# Fitting a minibinder to a cyanobacterial DDE transposase family protein

Target, a DDE transposase family protein from Cyanophyceae (possibly one domain): MTDTQTWYIVKRSAGNCEIIPSKQLEDDNSEIIEQWGPFPNQGEAMGCAPQEAIARRVGLIRAGKCQPQ

Starting binder, 79 residues: SKYFLVIPKNEDDGFEVGFFEFEDEKEVKKLIKKLKKNGKLKETLELNKEVLEEYKEIVPEDEVKIHKKMIKMMEEALN

Predicted starting complex, target first:
């Protein structure tokens, strides 16, 4: 299957935010109180490159929506 | 490969940053000039350094080198 990989930012009940692949979100969404996405994968040649999701997570921390962790 | 910058912004999308991709280094230079003229270049540089520190442990070195190049372009424009 040649699905394009995408990423989500998920806020856990403890207030921390994690970046996970979209497929992981489908399999395990317990303890998720908020989510943002999907975000593209930027590493077209090399696989995992969630640079947009990482940048957006920095923004969410600055906005007080995520704890830094 | 594409170039990108992370830009501080105050918009109602809730993120407080924008993520912009470019195919052409000339477009990146144009944005850097605009940021300098508006007095936003130093803030933007520091934001991109913060973002780089977050992802350099996660992504391949080739991707890190692209972002370091963008940071260097901003540093040179401040001088």
């Amino acid at each position: 299957m040649t699905d394009t990989q995408t990423w989500y930012i998920v806020k856990r009940s403890a207030g921390n935010c994690e970046i996970i692949p979209s497929k992981q979100l489908e399999d395990d969404n317990s303890e998720i109180i908020e989510q943002w996405g999907p975000f593209p994968n930027q590493g077209e040649a090399m696989g995992c490159a969630p640079q947009e999701a990482i940048a957006r997570r920095v923004g969410l921390i600055r906005a007080g929506k995520c704890q830094p962790q | 490969s594409k170039y990108f910058l992370v830009i501080p912004k105050n918009e109602d999308d809730g993120f407080e940053v924008g993520f912009f991709e470019f195919e052409d280094e000339k477009e990146v230079k144009k944005l850097i000039k605009k940021l300098k003229k508006n007095g936003k270049l130093k803030e933007t540089l520091e934001l991109n350094k913060e973002v780089l520190e977050e992802y350099k442990e996660i992504v391949p070195e080739d991707e890190v080198k692209i972002h370091k190049k963008m940071i260097k372009m901003m540093e040179e424009a401040l001088n």

The site is largely helical, spanning target Q51 to A63, with W36 from a strand and loop residues such as Q42 and P50 nearby. The binder approaches with two strands, their neighboring loops and its helices 2 and 3.

All structures and binding effects here are computed, and none has been tested experimentally. Each mutant is built on, and compared with, the best design so far: the template.

## Binder strand 2 and helix 2

Problem: Does the E16W/F19H/V51D mutant retain less predicted affinity than the template?

Solution: Yes, far less, and it cannot be placed reliably. In the template, loop residue E16 touches target A63, F19 on strand 2 covers target Q42, Q51, E52 and A55, and V51 on helix 2 meets target A55 and V58. Putting a charge against those nonpolar residues is probably costly, though all three mutations are suspects.

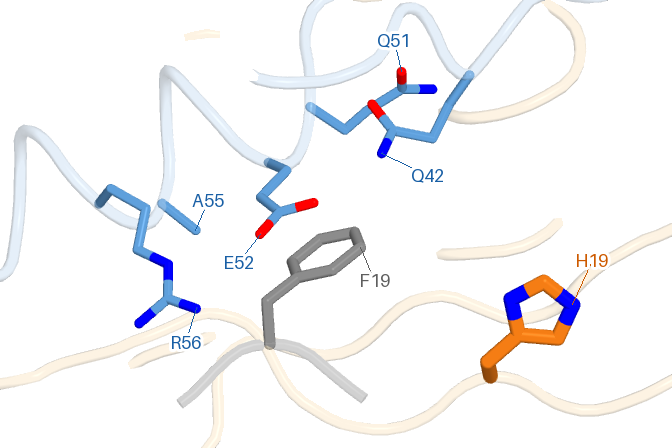
F19H overlaid on the template's pose near target Q42, Q51, E52 and A55, with the old side chain gray, the new orange and target residues blue. Dashes in these pictures mark polar contacts in a single prediction; the description keeps to bonds found in a majority of the models.

Problem: Does E46A/I58V reduce the binder's predicted affinity?

Solution: No, it increases, and this becomes the template. A46 on helix 2 grazes target R62, where glutamate had no steady partner. The shorter loop residue at 58 moves from target I54 to P50. Binder Y55 gains a hydrogen bond to the target Q51 backbone, and binder E54 and V59 add packing, suggesting a closer fit, although binder F15 leaves target L60.

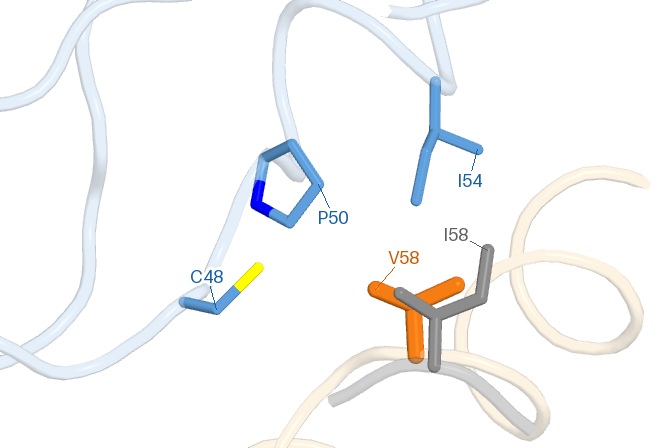
I58V beside target C48, P50 and I54.

Problem: With E54R/V59I, is the binder predicted to become less sticky?

Solution: Yes, much less, with no dependable bound structure. Binder E54 had a salt bridge to target R57, which arginine would likely repel. The larger isoleucine may also crowd the loop where binder V59 met target Q51.

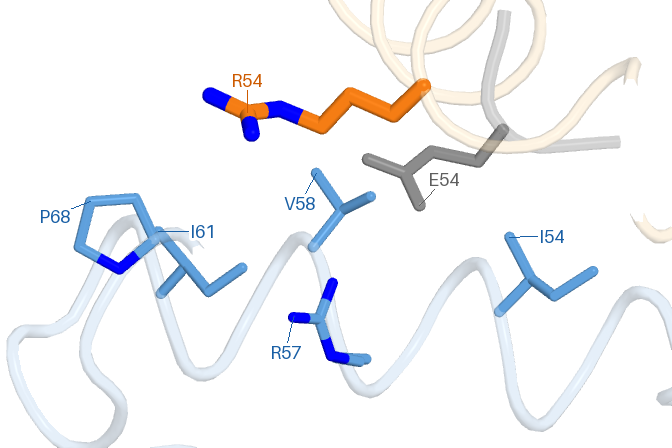
E54R among target I54, R57, V58 and I61.

## Around target R62

Problem: Weaker or stronger in the model: the binder with L47D/E50M?

Solution: Much weaker. On helix 2, L47 rested against target R62 while E50 formed a salt bridge to it. M50 keeps the contact with target V58 but loses that bridge. Binder D47 and E43 pair with the arginine instead, so a nearby negative charge apparently isn't enough.

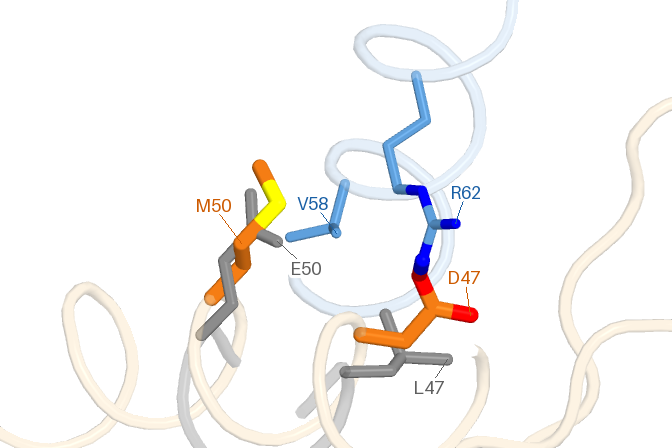
L47D and E50M facing target V58 and R62.

Problem: Is L47R/E50K/Y55W expected to retain less affinity?

Solution: Yes, far less, and its position is uncertain. Positive charges replace the binder's partners for target R62, which suggests repulsion. Tryptophan also adds bulk on helix 2 where Y55 fitted against target Q51 and I54.

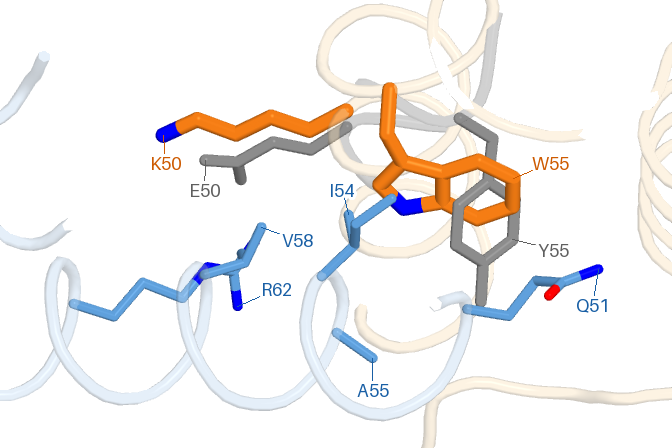
Y55W and E50K overlaid on the template's pose near target Q51, I54, V58 and R62.

## Strand 1, the loops and the helices

Problem: Does F4S/F15P/A46P reduce modeled affinity?

Solution: No, it seems about steady, and the template stays. On strand 1, serine gives up F4's contact with target Q42. Loop position 15 trades target A63 for W36, F39, R56 and L60, while P46 still just brushes target R62. Gains and losses may cancel.

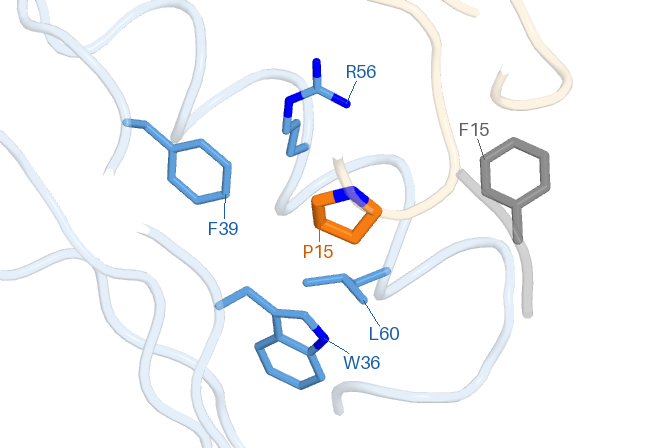
F15P near target W36, F39, R56 and L60, with the template overlaid on the new pose.

Problem: Does F4Y/E50Y make the binder less sticky in the model?

Solution: Yes, far less, and no reliable placement emerges. F4Y adds a hydroxyl to the ring that lay against target Q42. E50Y removes the charge paired with target R62, plausibly the greater loss.

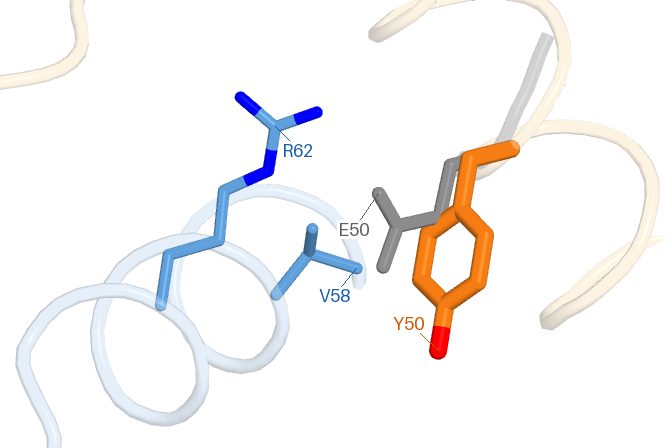
E50Y overlaid on the template's pose beside target V58 and R62.

Problem: Predicted weaker or stronger: the binder with E21R/E50M/E54F?

Solution: Much weaker. R21 on strand 2 keeps the hydrogen bond to target Q42 and removes a like-charge pairing with target E52. M50 spreads over target V58, I61 and R62, and F54 over target I54 and V58. But both positions lose their salt bridges, and binder F19 slips off target A55. The added nonpolar contact apparently cannot compensate.

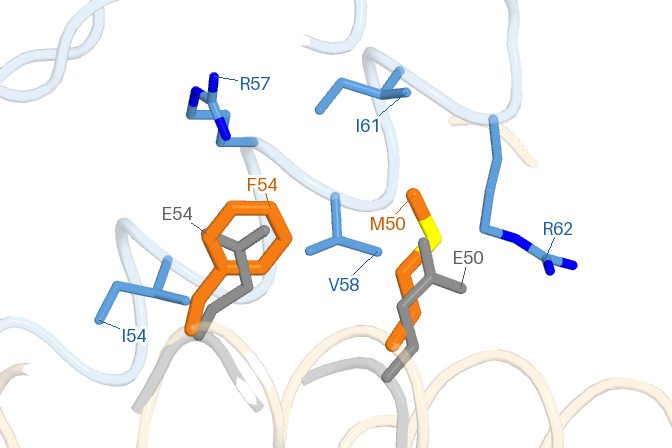
E54F and E50M against target I54, R57, V58, I61 and R62.

Problem: Does A46L/E63H retain less computed affinity?

Solution: Yes, it retains less. L46 loses alanine's faint contact with target R62, while H63 on helix 3 preserves the hydrogen bond to target Q51. Binder V58 leaves target P50, but it also did so in the roughly neutral F4S/F15P/A46P, so the contacts offer no clear explanation.

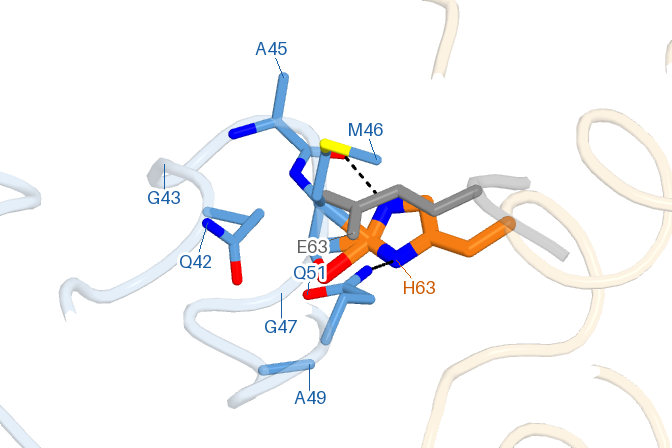
E63H near target Q42, A49 and Q51.

Problem: Does F4H/D13E lower predicted affinity?

Solution: No, it rises, and both mutations enter the template. Histidine keeps position 4 against target Q42, and its more polar ring may suit glutamine. Loop residue 13 loses a backbone hydrogen bond with target K65, so the contacts alone don't explain the gain.

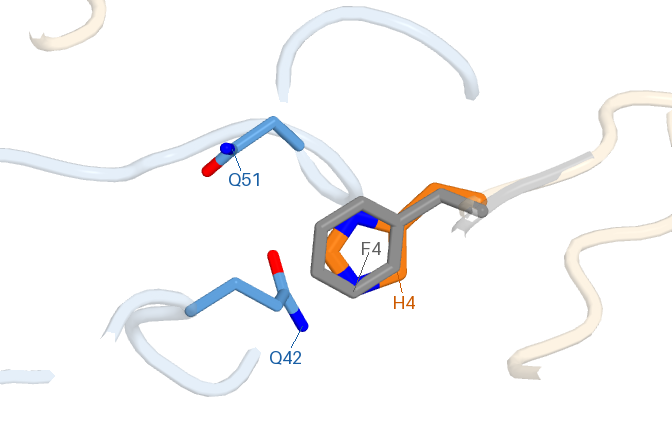
F4H beside target Q42 and Q51.

## Strand 2 against the target helix

Problem: With F19V/E54I, is the binder expected to be less sticky?

Solution: Yes, less sticky. Binder V19 reaches only target E52, giving up Q42, Q51 and A55. The isoleucine still touches target I54 but cannot form a salt bridge to R57. Valine seems too small to stand in for the ring, though either mutation could contribute.

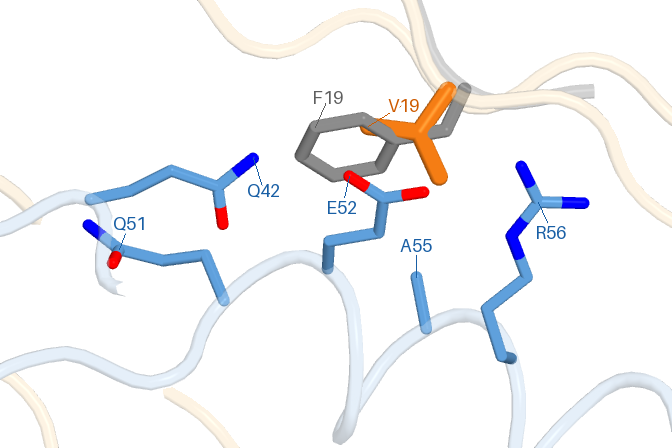
F19V facing target Q42, Q51, E52 and A55.

Problem: Weaker or stronger, as modeled: the binder with V17I/F22L/E54N?

Solution: Stronger, and all three are carried forward. I17 on strand 2 keeps its backbone hydrogen bond and packing with target R56 and extends onto A55 and G59, whose small size plausibly leaves room for it. Position 22 makes no steady contact before or after. N54 moves from target I54 to V58, while binder V58 picks up target I54. The salt bridge to target R57 and binder Y55's hydrogen bond both disappear, so neither seems essential.

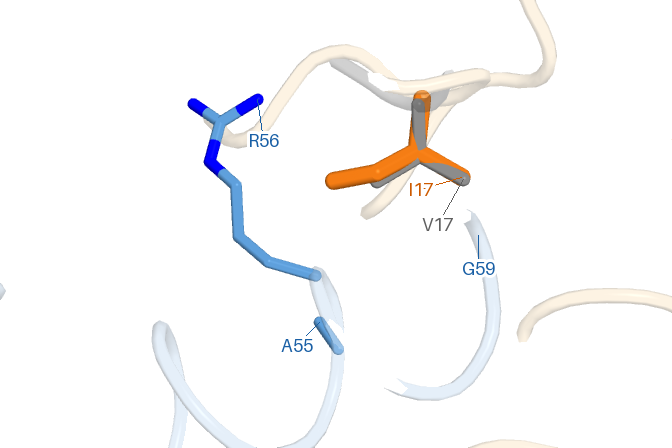
V17I against target A55, R56 and G59.

Problem: Is F19L/V59P predicted to retain less affinity?

Solution: Yes, far less, with no trustworthy bound arrangement. Both positions touched target Q51. Leucine lacks F19's broad, flat face, and proline may distort the loop at 59.

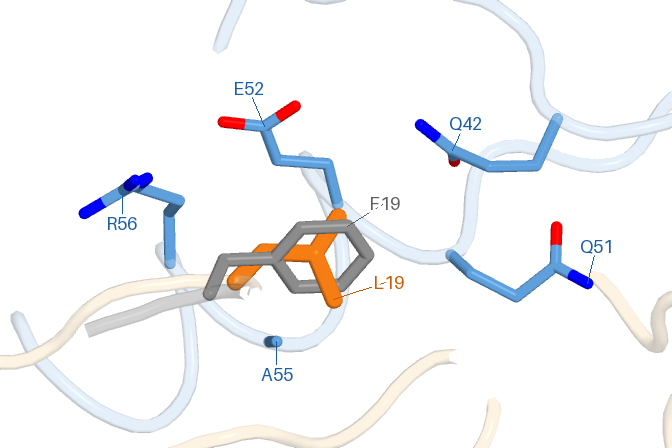
F19L overlaid on the template's pose near target Q42, Q51, E52 and A55.

Problem: Does E16L/Y55G reduce the expected affinity?

Solution: Yes, sharply, and the model cannot settle on a placement. Binder E16 had touched target G59 and A63. Glycine removes the ring covering target Q51 and I54, and may loosen helix 2 as well.

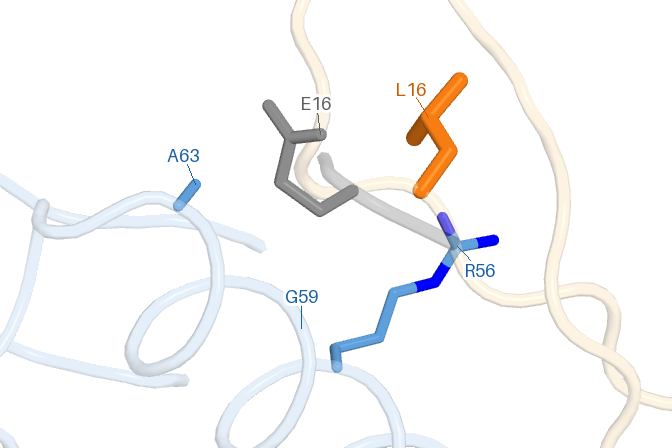
E16L near target R56, G59 and A63.

## The flanking loops and the central contacts

Problem: Does E13W/E50D leave the binder less sticky, as computed?

Solution: Yes, much less, and its docking is uncertain. Binder E13 only grazed target K65, whereas E50 engaged target V58 and R62. Aspartate keeps the charge but is a carbon shorter, so reach may matter, although the bulky W13 could also be responsible.

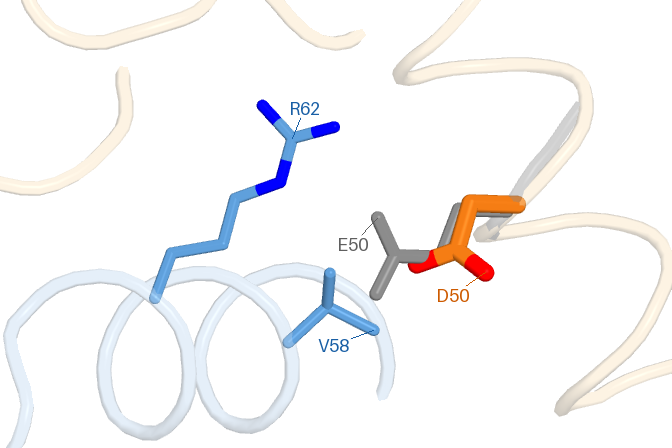
E50D overlaid on the template's pose beside target V58 and R62.

Problem: Weaker or stronger by prediction: the binder with E16D/Y55H?

Solution: Much weaker. D16 loses target G59 and A63, and H55 loses target Q51 and I54. The binder shifts, pulling H4 from target Q42 and I17 from target R56, backbone hydrogen bond included. One or both original side chains probably help hold it in position.

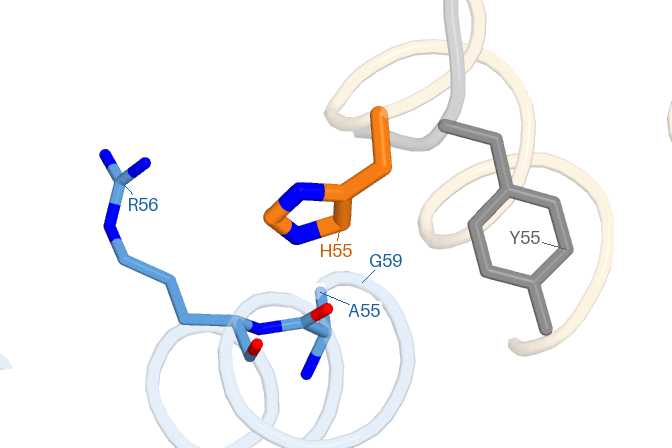
Y55H with target A55, R56 and G59, the template overlaid on the new pose.

Problem: Does G14D/F19L retain less modeled affinity?

Solution: Yes, far less. D14 loses glycine's slight contact with target K65 and may restrict the loop. L19 keeps only target E52, as valine did, again suggesting that an aliphatic side chain cannot cover this patch.

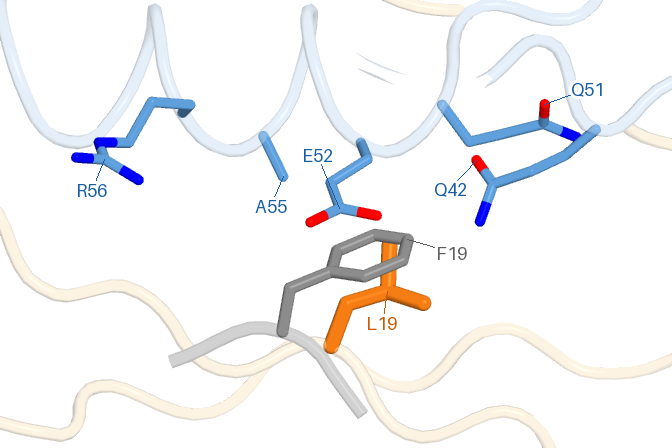
F19L facing target Q42, Q51, E52 and A55.

Problem: Is F19V/E50L predicted to reduce affinity?

Solution: Yes, greatly, and no convincing complex forms in the model. The binder gives up both the ring over target Q51 and A55 and the charge facing target R62. Those losses probably compound.

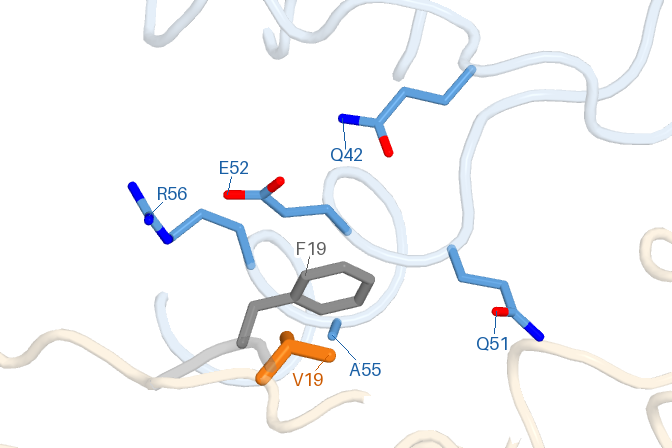
F19V near target Q42, Q51, E52 and A55.

Problem: With A46N/V59A, is the modeled binder less sticky?

Solution: Yes, far less, and it has no reliable position. Binder A46 only skimmed target R62, while V59 sat against target Q51. Alanine may underfill that spot, and asparagine is less favorable in a helix, but their effects cannot be separated.

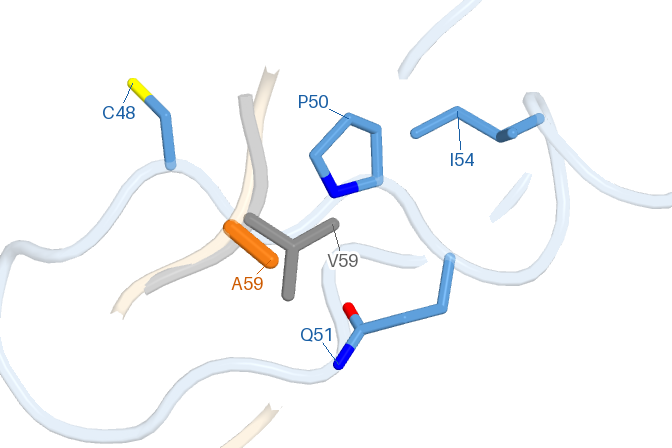
V59A overlaid on the template's pose near target P50, Q51 and I54.

## The whole interface

The best design carries F4H/D13E/V17I/F22L/E46A/E54N/I58V. It is predicted to bind far better than the starting binder, and its interface is modeled with confidence.

Final binder: SKYHLVIPKNEDEGFEIGFFELEDEKEVKKLIKKLKKNGKLKETLALNKEVLENYKEVVPEDEVKIHKKMIKMMEEALN

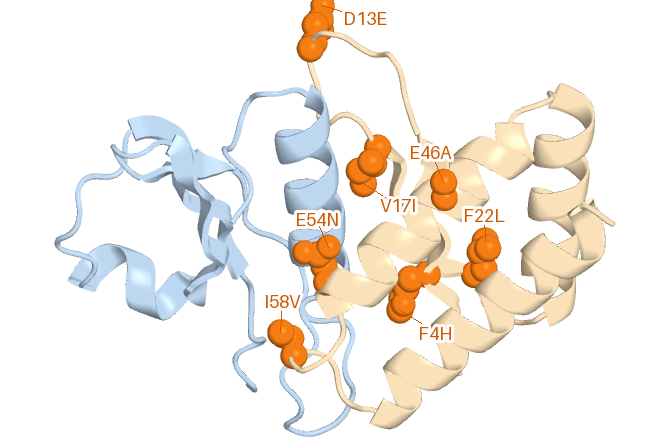
The final complex, with the target pale blue, the binder pale orange and side chains that differ from the start as orange spheres.

What does this target want? Because mutations always came in groups, the preferences at individual positions are inferences.

The predictions favor close coverage of the target helix by aromatic and branched nonpolar side chains. Binder F19 spans target Q42, Q51, E52 and A55, and Y55 covers target Q51 and I54. Binder I17 fits over target A55 and G59 and hydrogen bonds through the backbone to R56. Binder V51 meets target A55 and V58, while binder V58 and V59 sit by target P50 and Q51.

Around that core, they favor glutamate at binder position 50, paired with target R62 and flanked by binder L47, along with glutamate at 16 and alanine at 46. Histidine suits binder position 4 and asparagine 54, where a salt bridge appears optional.

They argue against replacing binder F19, E50, Y55 or V59, since every mutant that did so has lower predicted affinity. They also discourage positive charges facing target R57 and R62, and trading the binder's polar residues on helix 2 for bulky nonpolar ones.